# Designing a minibinder against a TerB family protein

The target is a TerB family tellurite resistance protein from Bacteroidota.

Target sequence: MDLSHFFDHHKKKINKTYFIHLICVAKADGHLDEKEVEVLHRIGRRFGFTDAEIDVMFNAQKTEPYIPAYELRERFDEVYDVILMILADDIVEESELKVAKKFAVASGFTDSEIEILIPLLIDGVQQDQDDDILFKNFIKRKKTL

Starting binder sequence: GRPLTVEEDIDAARAGLLAQLERRMARAVAFVRRRGPPTPADEEALESERPFLESLTQLQFRWRVRRIRARHRRAAQ

Here is the predicted structure of the unmutated complex.
Amino acid sequence: MDLSHFFDHHKKKINKTYFIHLICVAKADGHLDEKEVEVLHRIGRRFGFTDAEIDVMFNAQKTEPYIPAYELRERFDEVYDVILMILADDIVEESELKVAKKFAVASGFTDSEIEILIPLLIDGVQQDQDDDILFKNFIKRKKTL
Amino acid sequence: GRPLTVEEDIDAARAGLLAQLERRMARAVAFVRRRGPPTPADEEALESERPFLESLTQLQFRWRVRRIRARHRRAAQ
């Protein structure tokens, strides 16, 4: 399978649904500063959307509360996916950490779990670590809470 | 023993990421099956999961290739 040829019209529709979800999560606490908006625009552009399309999606989102995945591994996977999208340009700024934290809270993680999870994911993704290894490490560290 | 070429490193990364994608798909299928027979909504969700994971895997692969090439450039200096 050649990974460079995965994009098509179907994938853009799926990416739109996921990106709208990310917007809803980011807006859920009623506060989204200009730097966080910039983070979401960078992510949206990586999914292939123009800034105009992203603005339309931003303005349309009002009503669907996020419901976290039922299983812990799936909630971990959701945050892992956001970290992948943030780290695409290898820069981790405070605004990117704020967006990642909001998504982790929405995924059902406590503040103490997030203090472990986000640094572990950032370091692990930057070191090209396997997601199963990262999950096992998260579980191991979580036991010390 | 010998260091991998840049192309061998890239091929290994590709294989690893495809394996990771298949493991995530297997978990999604197992999760759906645990709740009894799949509903039409379950089937639609599974149908959407693979293209989404493929998009993330493609992004991840692009960044791994960049890091692999950077490491090989440093080693050649």

All structures and binding effects described here are computed rather than measured, and the predictions may be mistaken.

1. The binder mutation R24H is predicted to diminish binding sharply. In the starting template, R24 on the binder's first helix forms salt bridges with target D77 and D81. Histidine is shorter and mostly uncharged, so it probably cannot serve these acids in the same way. The variant has no reliable modelled pose.

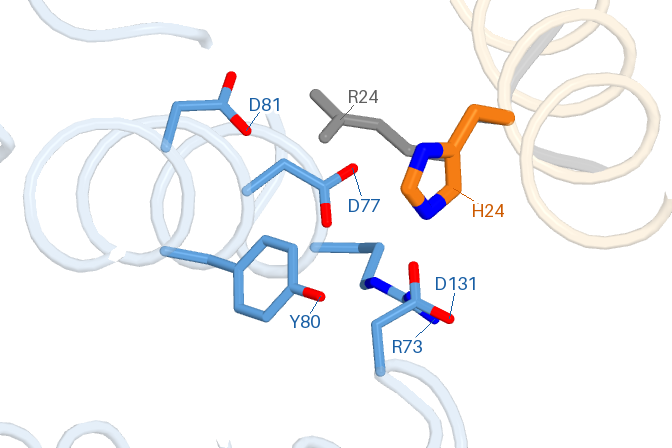
R24H laid onto the template's pose near target D77 and D81, with the old side chain gray, the new one orange and target residues blue. Dashes in these pictures mark polar contacts in a single prediction; some don't hold up in repeat predictions, and the text doesn't count them.

2. With R24Q+S48L, predicted affinity falls steeply. Glutamine can donate hydrogen bonds but offers no charge to target D77 and D81, while the original S48, on the second helix, only grazes target I14. The loss of arginine is the likelier cause, though the mutations are not separated and the pose is uncertain.

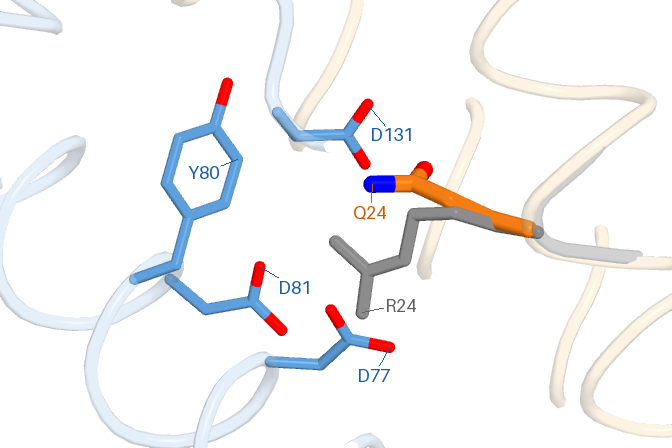
R24Q laid onto the template's pose, with target D77, Y80, D81 and D131.

3. R64L is predicted to diminish binding. On the second helix, R64 makes a salt bridge and a backbone hydrogen bond to D128 in a target loop. Leucine keeps only nonpolar contact there, and new packing of binder L59 on target R46 and binder W63 on target V125 apparently does not compensate. In this template, leucine may be a poor neighbor for the aspartate.

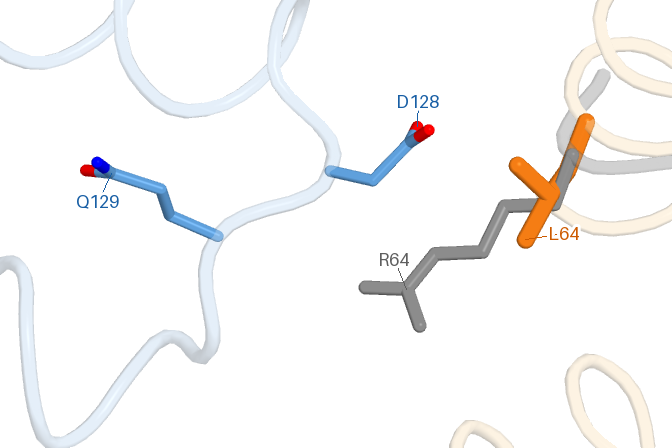
R64L beside target D128 and Q129.

4. Predicted affinity drops greatly for R27Y+F52V. Binder R27 lies against target R73, despite their like charges, and bridges to D77, D131 and D132. Binder F52 rests on target Y18 and D81. The variant thus gives up a charge on one helix and an aromatic ring on the other, and either could explain why it finds no dependable pose.

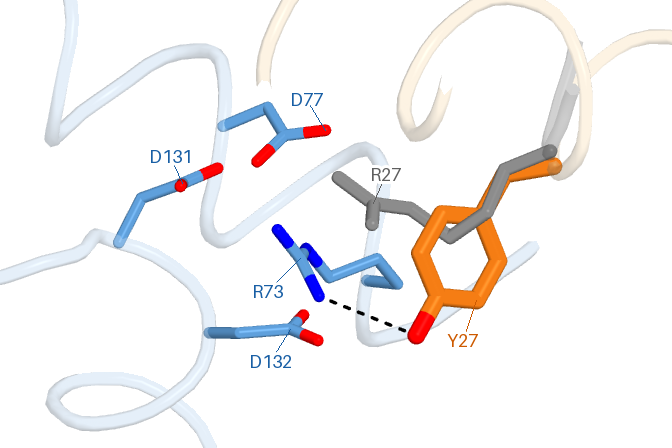
R27Y among target R73, D77, D131 and D132.

5. Q20E+R24K is predicted to diminish binding severely. Binder Q20 hydrogen bonds to target Y80 and lies against D131, which a glutamate would probably repel. Lysine keeps the charge at position 24 but lacks arginine's broad guanidinium group for spanning target D77 and D81. With the pose unresolved, neither mutation can be singled out.

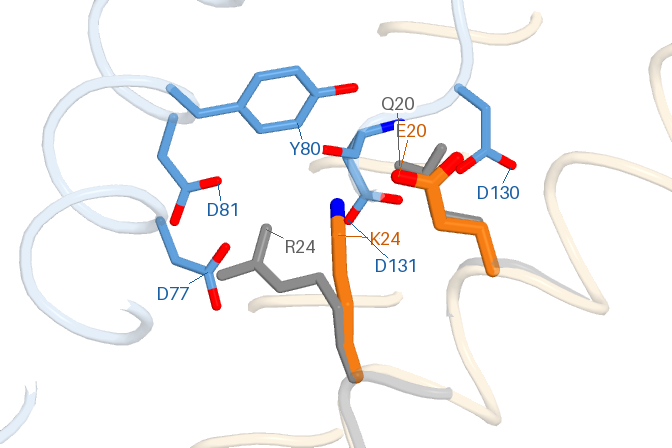
Q20E and R24K laid onto the template's pose, with target D77, Y80, D81, D130 and D131.

6. A large fall in predicted affinity follows R27L+R66A. Leucine cannot pair with the target aspartates that surround R27, whereas binder R66 has only marginal contact with target A88 to lose. Suspicion therefore rests on position 27, although the complex cannot be modelled reliably.

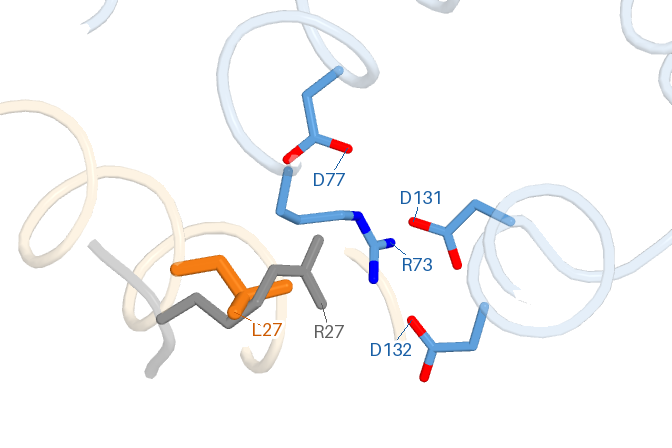
R27L laid onto the template's pose near target R73, D77, D131 and D132.

7. For R23V+Q58E, predicted affinity falls a long way. Binder R23 forms salt bridges with the acidic target stretch D130, D131 and D132, which a short, neutral valine cannot reproduce. Q58, on the second helix, lies against target F7. No trustworthy pose emerges, and this variant alone cannot divide the effect between the sites.

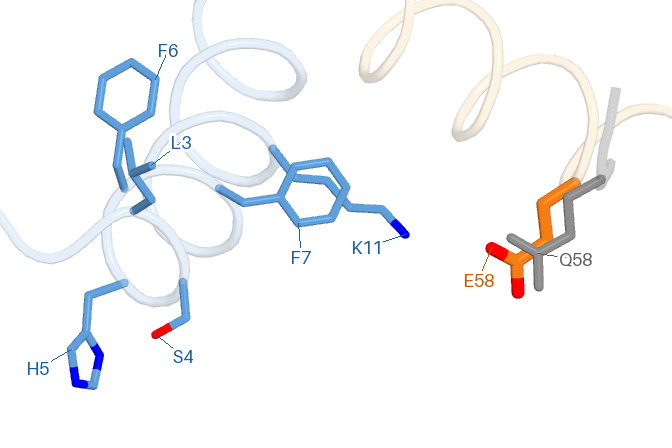
Q58E near target L3, F6, F7 and K11.

8. R24Q+R71F is predicted to diminish binding strongly, again leaving the pose undefined. Binder R71 only skirts target D128, while R24 pairs directly with target D77 and D81. Every variant so far that replaces R24 has fared badly, suggesting that this acidic site needs arginine.

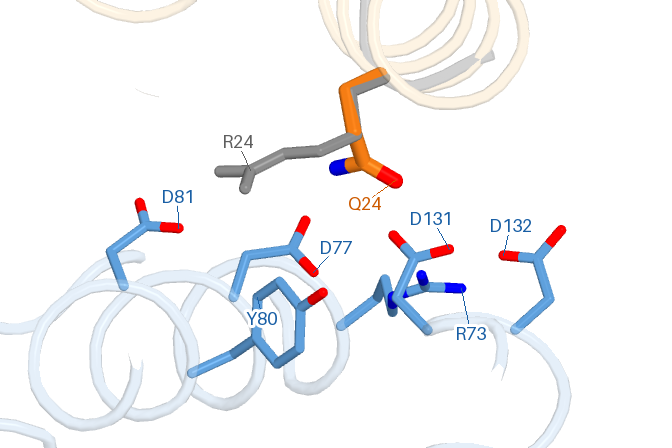
R24Q laid onto the template's pose, with target D77, Y80, D81 and their neighbors.

9. Q58E alone is predicted to boost binding, and this variant becomes the template. Position 58 leaves target F7 and just reaches target K11. Charge attraction may help, although no salt bridge forms. Binder W63 also gains contact with target L87, while binder R64 loses its backbone hydrogen bond to target D128. The result points to R23V as the harmful mutation in variant 7.

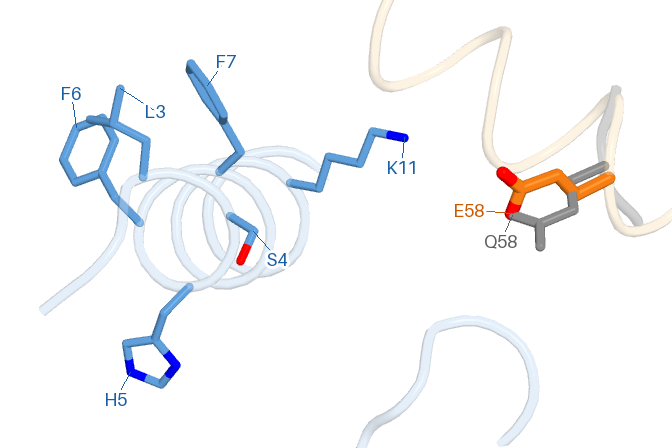
Q58E with target L3, F6, F7 and K11.

10. With R27L by itself, predicted affinity falls sharply and no credible pose remains. Leucine removes the like-charge encounter with target R73, but also the means of bridging to D77, D131 and D132. The attractions evidently outweigh the repulsion, and this mutation is enough to account for variant 6.

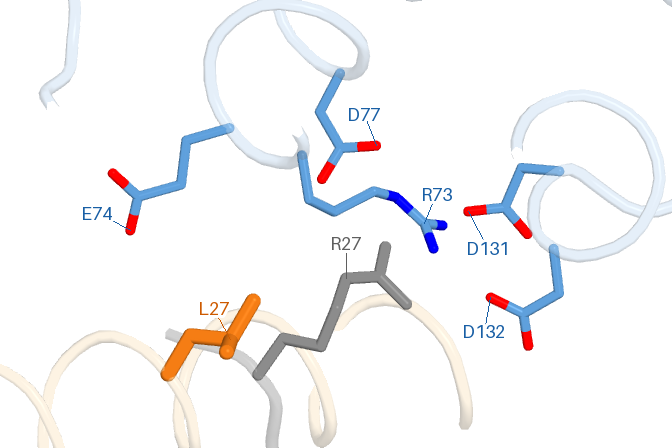
R27L beside target R73, E74, D77, D131 and D132.

11. R27K+S55A+R67I is predicted to diminish binding greatly. Lysine may not span the target acids as R27 does. Alanine cannot keep the hydrogen bond from S55 to target N15, and isoleucine cannot replace the bonds from R67 to target D90, D128 and the V125 backbone. The pose is uncertain, and the individual costs are unknown.

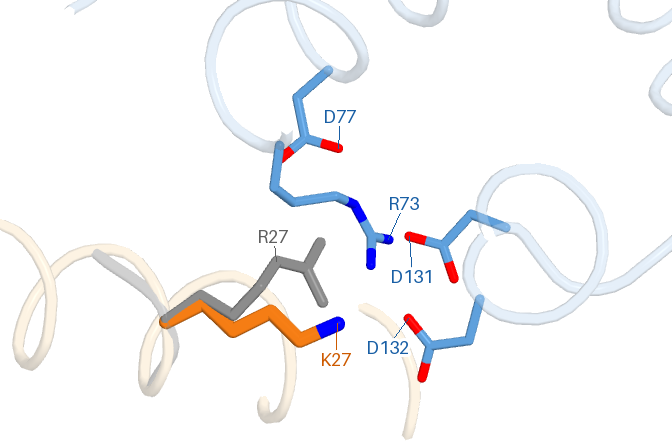
R27K laid onto the template's pose among target R73, D77, D131 and D132.

12. Predicted affinity rises with E47R+E49K, and both mutations enter the template. Binder position 47 has no stable target contact before or after. K49 keeps the glutamate's hydrogen bond to target Y18 and adds packing against it. Binder V32, R35 and E44 gain contacts with target I67, Y70 and P65, respectively, though binder E54 loses its salt bridge to target K11. Added positive charge may suit this acid-rich target, but neither mutation is tested alone.

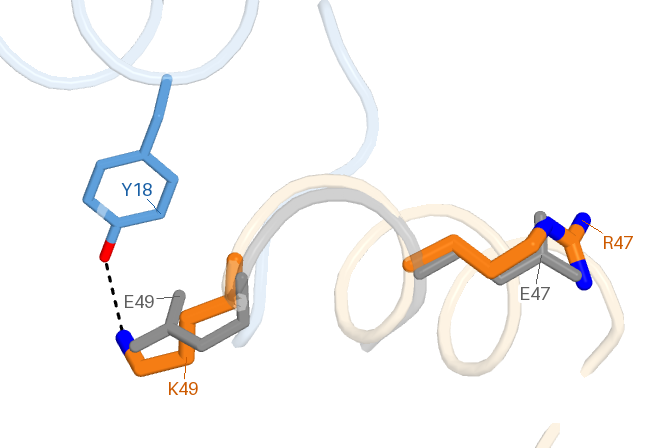
E47R and E49K with target Y18, the old binder laid onto the new pose.

13. P51I is predicted to diminish binding. Binder P51 sits against target I14, whereas isoleucine meets target R46 and F47 in a different binding pose. Proline's compact, rigid ring may help position this part of the second helix.

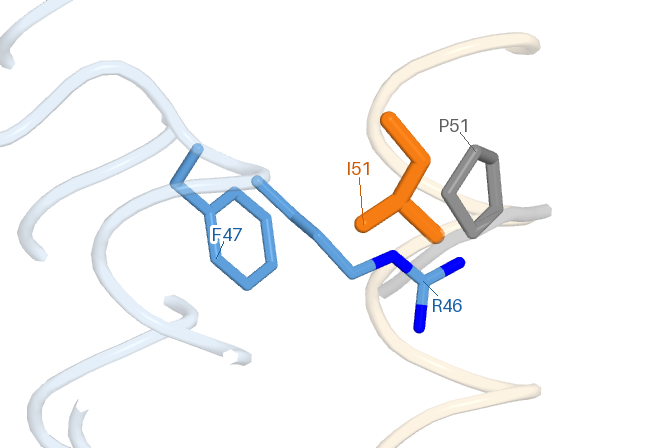
P51I near target R46 and F47, the old binder laid onto the new pose.

14. R64A+R67L leaves predicted affinity about the same, so the template stays. Both positions lose their salt bridges to target D128, and position 67 loses its hydrogen bond to the Q126 backbone. A64 still touches target D128, L67 meets target Q127, and binder Q20 gains a hydrogen bond to the target D131 backbone. These salt bridges appear dispensable here, so charge loss alone is an incomplete explanation for variant 3.

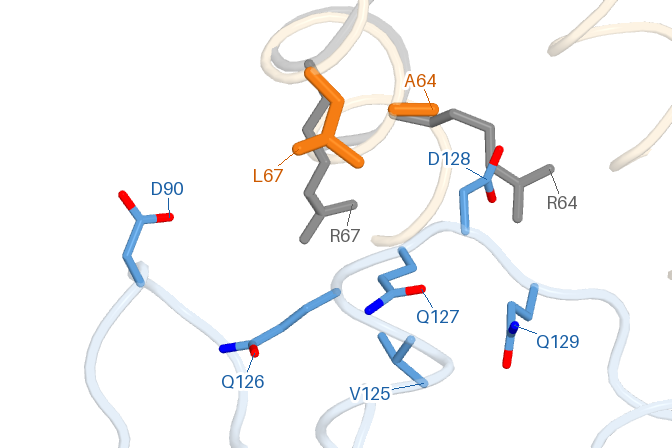
R64A and R67L beside target D90 and V125 through Q129.

15. Predicted affinity falls heavily with F31R+E58P, despite a new salt bridge from binder R31 to target E74. The arginine keeps the phenylalanine's contacts with target E71 and E74 but loses that with R73. P58 settles against target F6 and F7, yet proline within a helix removes a backbone hydrogen bond donor and may distort it. Either the proline or the lost aromatic ring could be responsible.

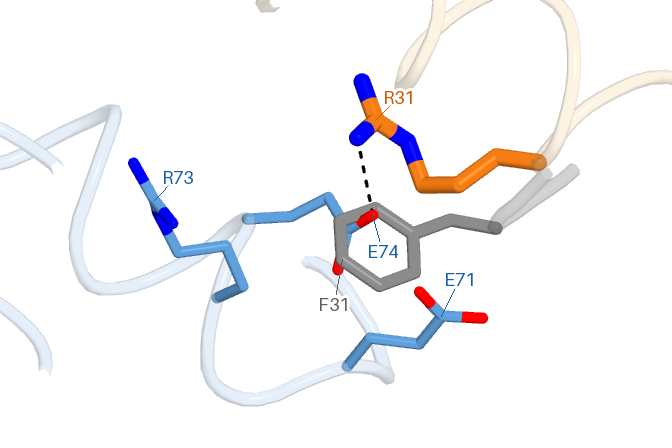
F31R with target E71, R73 and E74.

16. R67K makes no appreciable difference to predicted affinity and is not kept. Lysine preserves the salt bridge to target D128 and the hydrogen bond to the Q126 backbone, with less packing. Binder W63 shifts from target A88 toward L87, V125 and Q126. Either basic side chain appears to serve here.

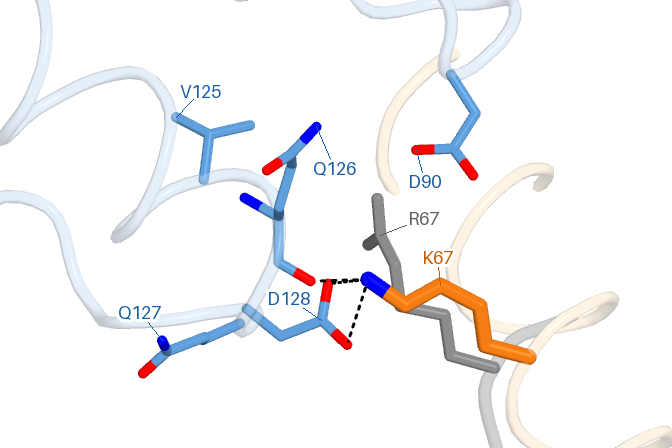
R67K near target D90, Q126 and D128.

17. A28E+E43L+R67K is predicted to boost binding and becomes the template. K67 again retains the polar contacts with target Q126 and D128, and binder Q20 gains a hydrogen bond to the target D131 backbone. L43, like the glutamate before it, makes no lasting contact, while E28 brings a like charge near target E74 and D77, where alanine had no regular partner. The contacts with target P65, I67 and Y70 disappear. These changes do not readily explain the gain. Since R67K alone was neutral, the other mutations or the combination probably account for it.

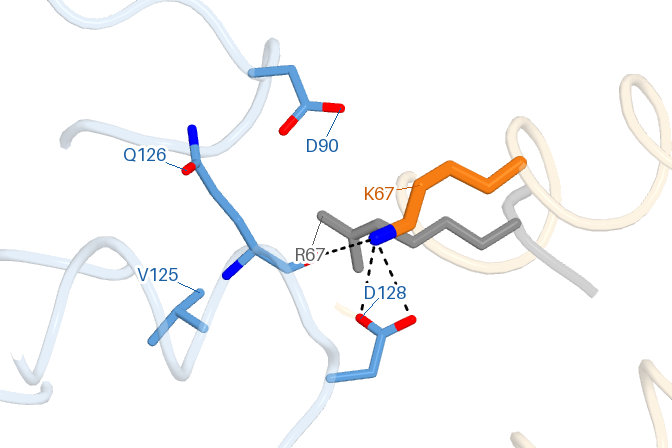
R67K with target D90, V125, Q126 and D128.

18. A45G+L56Y is predicted to diminish binding substantially. Binder L56 lies against target F47 and D81. Tyrosine keeps these contacts, reaches target L84 and M85, and hydrogen bonds to Y18, so the fall comes despite more extensive contact. Glycine gives up alanine's light touch on target Y18 and may loosen the helix, or the larger ring may crowd the site.

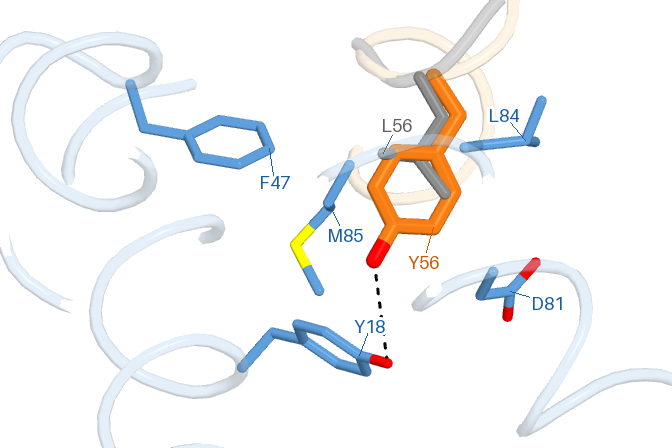
L56Y among target Y18, F47, D81, L84 and M85.

The best design is variant 17, carrying A28E+E43L+E47R+E49K+Q58E+R67K. Its predicted affinity is far above that of the starting binder, and its interface is modelled with confidence.

Final binder sequence: GRPLTVEEDIDAARAGLLAQLERRMAREVAFVRRRGPPTPADLEALRSKRPFLESLTELQFRWRVRKIRARHRRAAQ

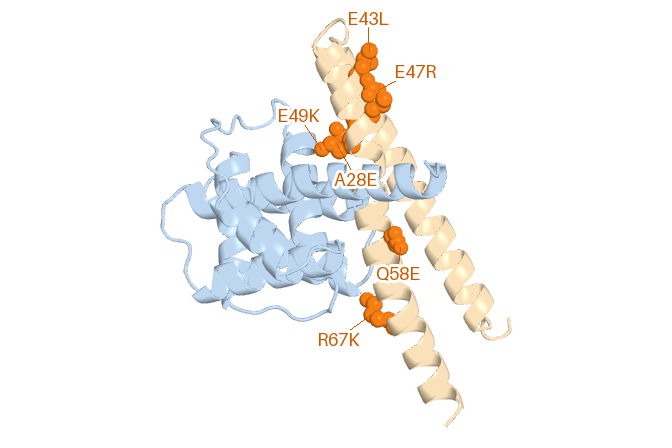
The final complex, with the target pale blue, the binder pale orange and side chains that differ from the start as orange spheres.

Against this target, the predictions favor above all a first helix that presents arginines to the acidic surface: R23 to target D130, D131 and D132, R24 to D77 and D81, and R27 to D77, D131 and D132. Single mutations support this at positions 24 and 27, while the case for R23 is indirect. Even lysine is doubtful at 24 and 27, though it is tried only alongside other mutations. Around this core, the best model keeps a neutral hydrogen bonding residue, Q20, at target Y80 and the aromatic F31 against target E71, R73 and E74.

On the second helix, the predictions favor proline at 51 and glutamate at 58. The best model also places binder F52 on target Y18, L56 and L59 on F47, and W63 against L87 and V125, with S55 and Q60 hydrogen bonding to target N15 and Y80. Positions 64 and 67 are more tolerant, although leucine at 64 is disfavored. The paired E47R+E49K and the combined A28E+E43L+R67K are favored as sets.

The predictions argue most strongly against replacing the central arginines. They also disfavor the combinations that put proline at 58 or glycine at 45, in which a new salt bridge or a larger contact surface elsewhere fails to preserve predicted affinity.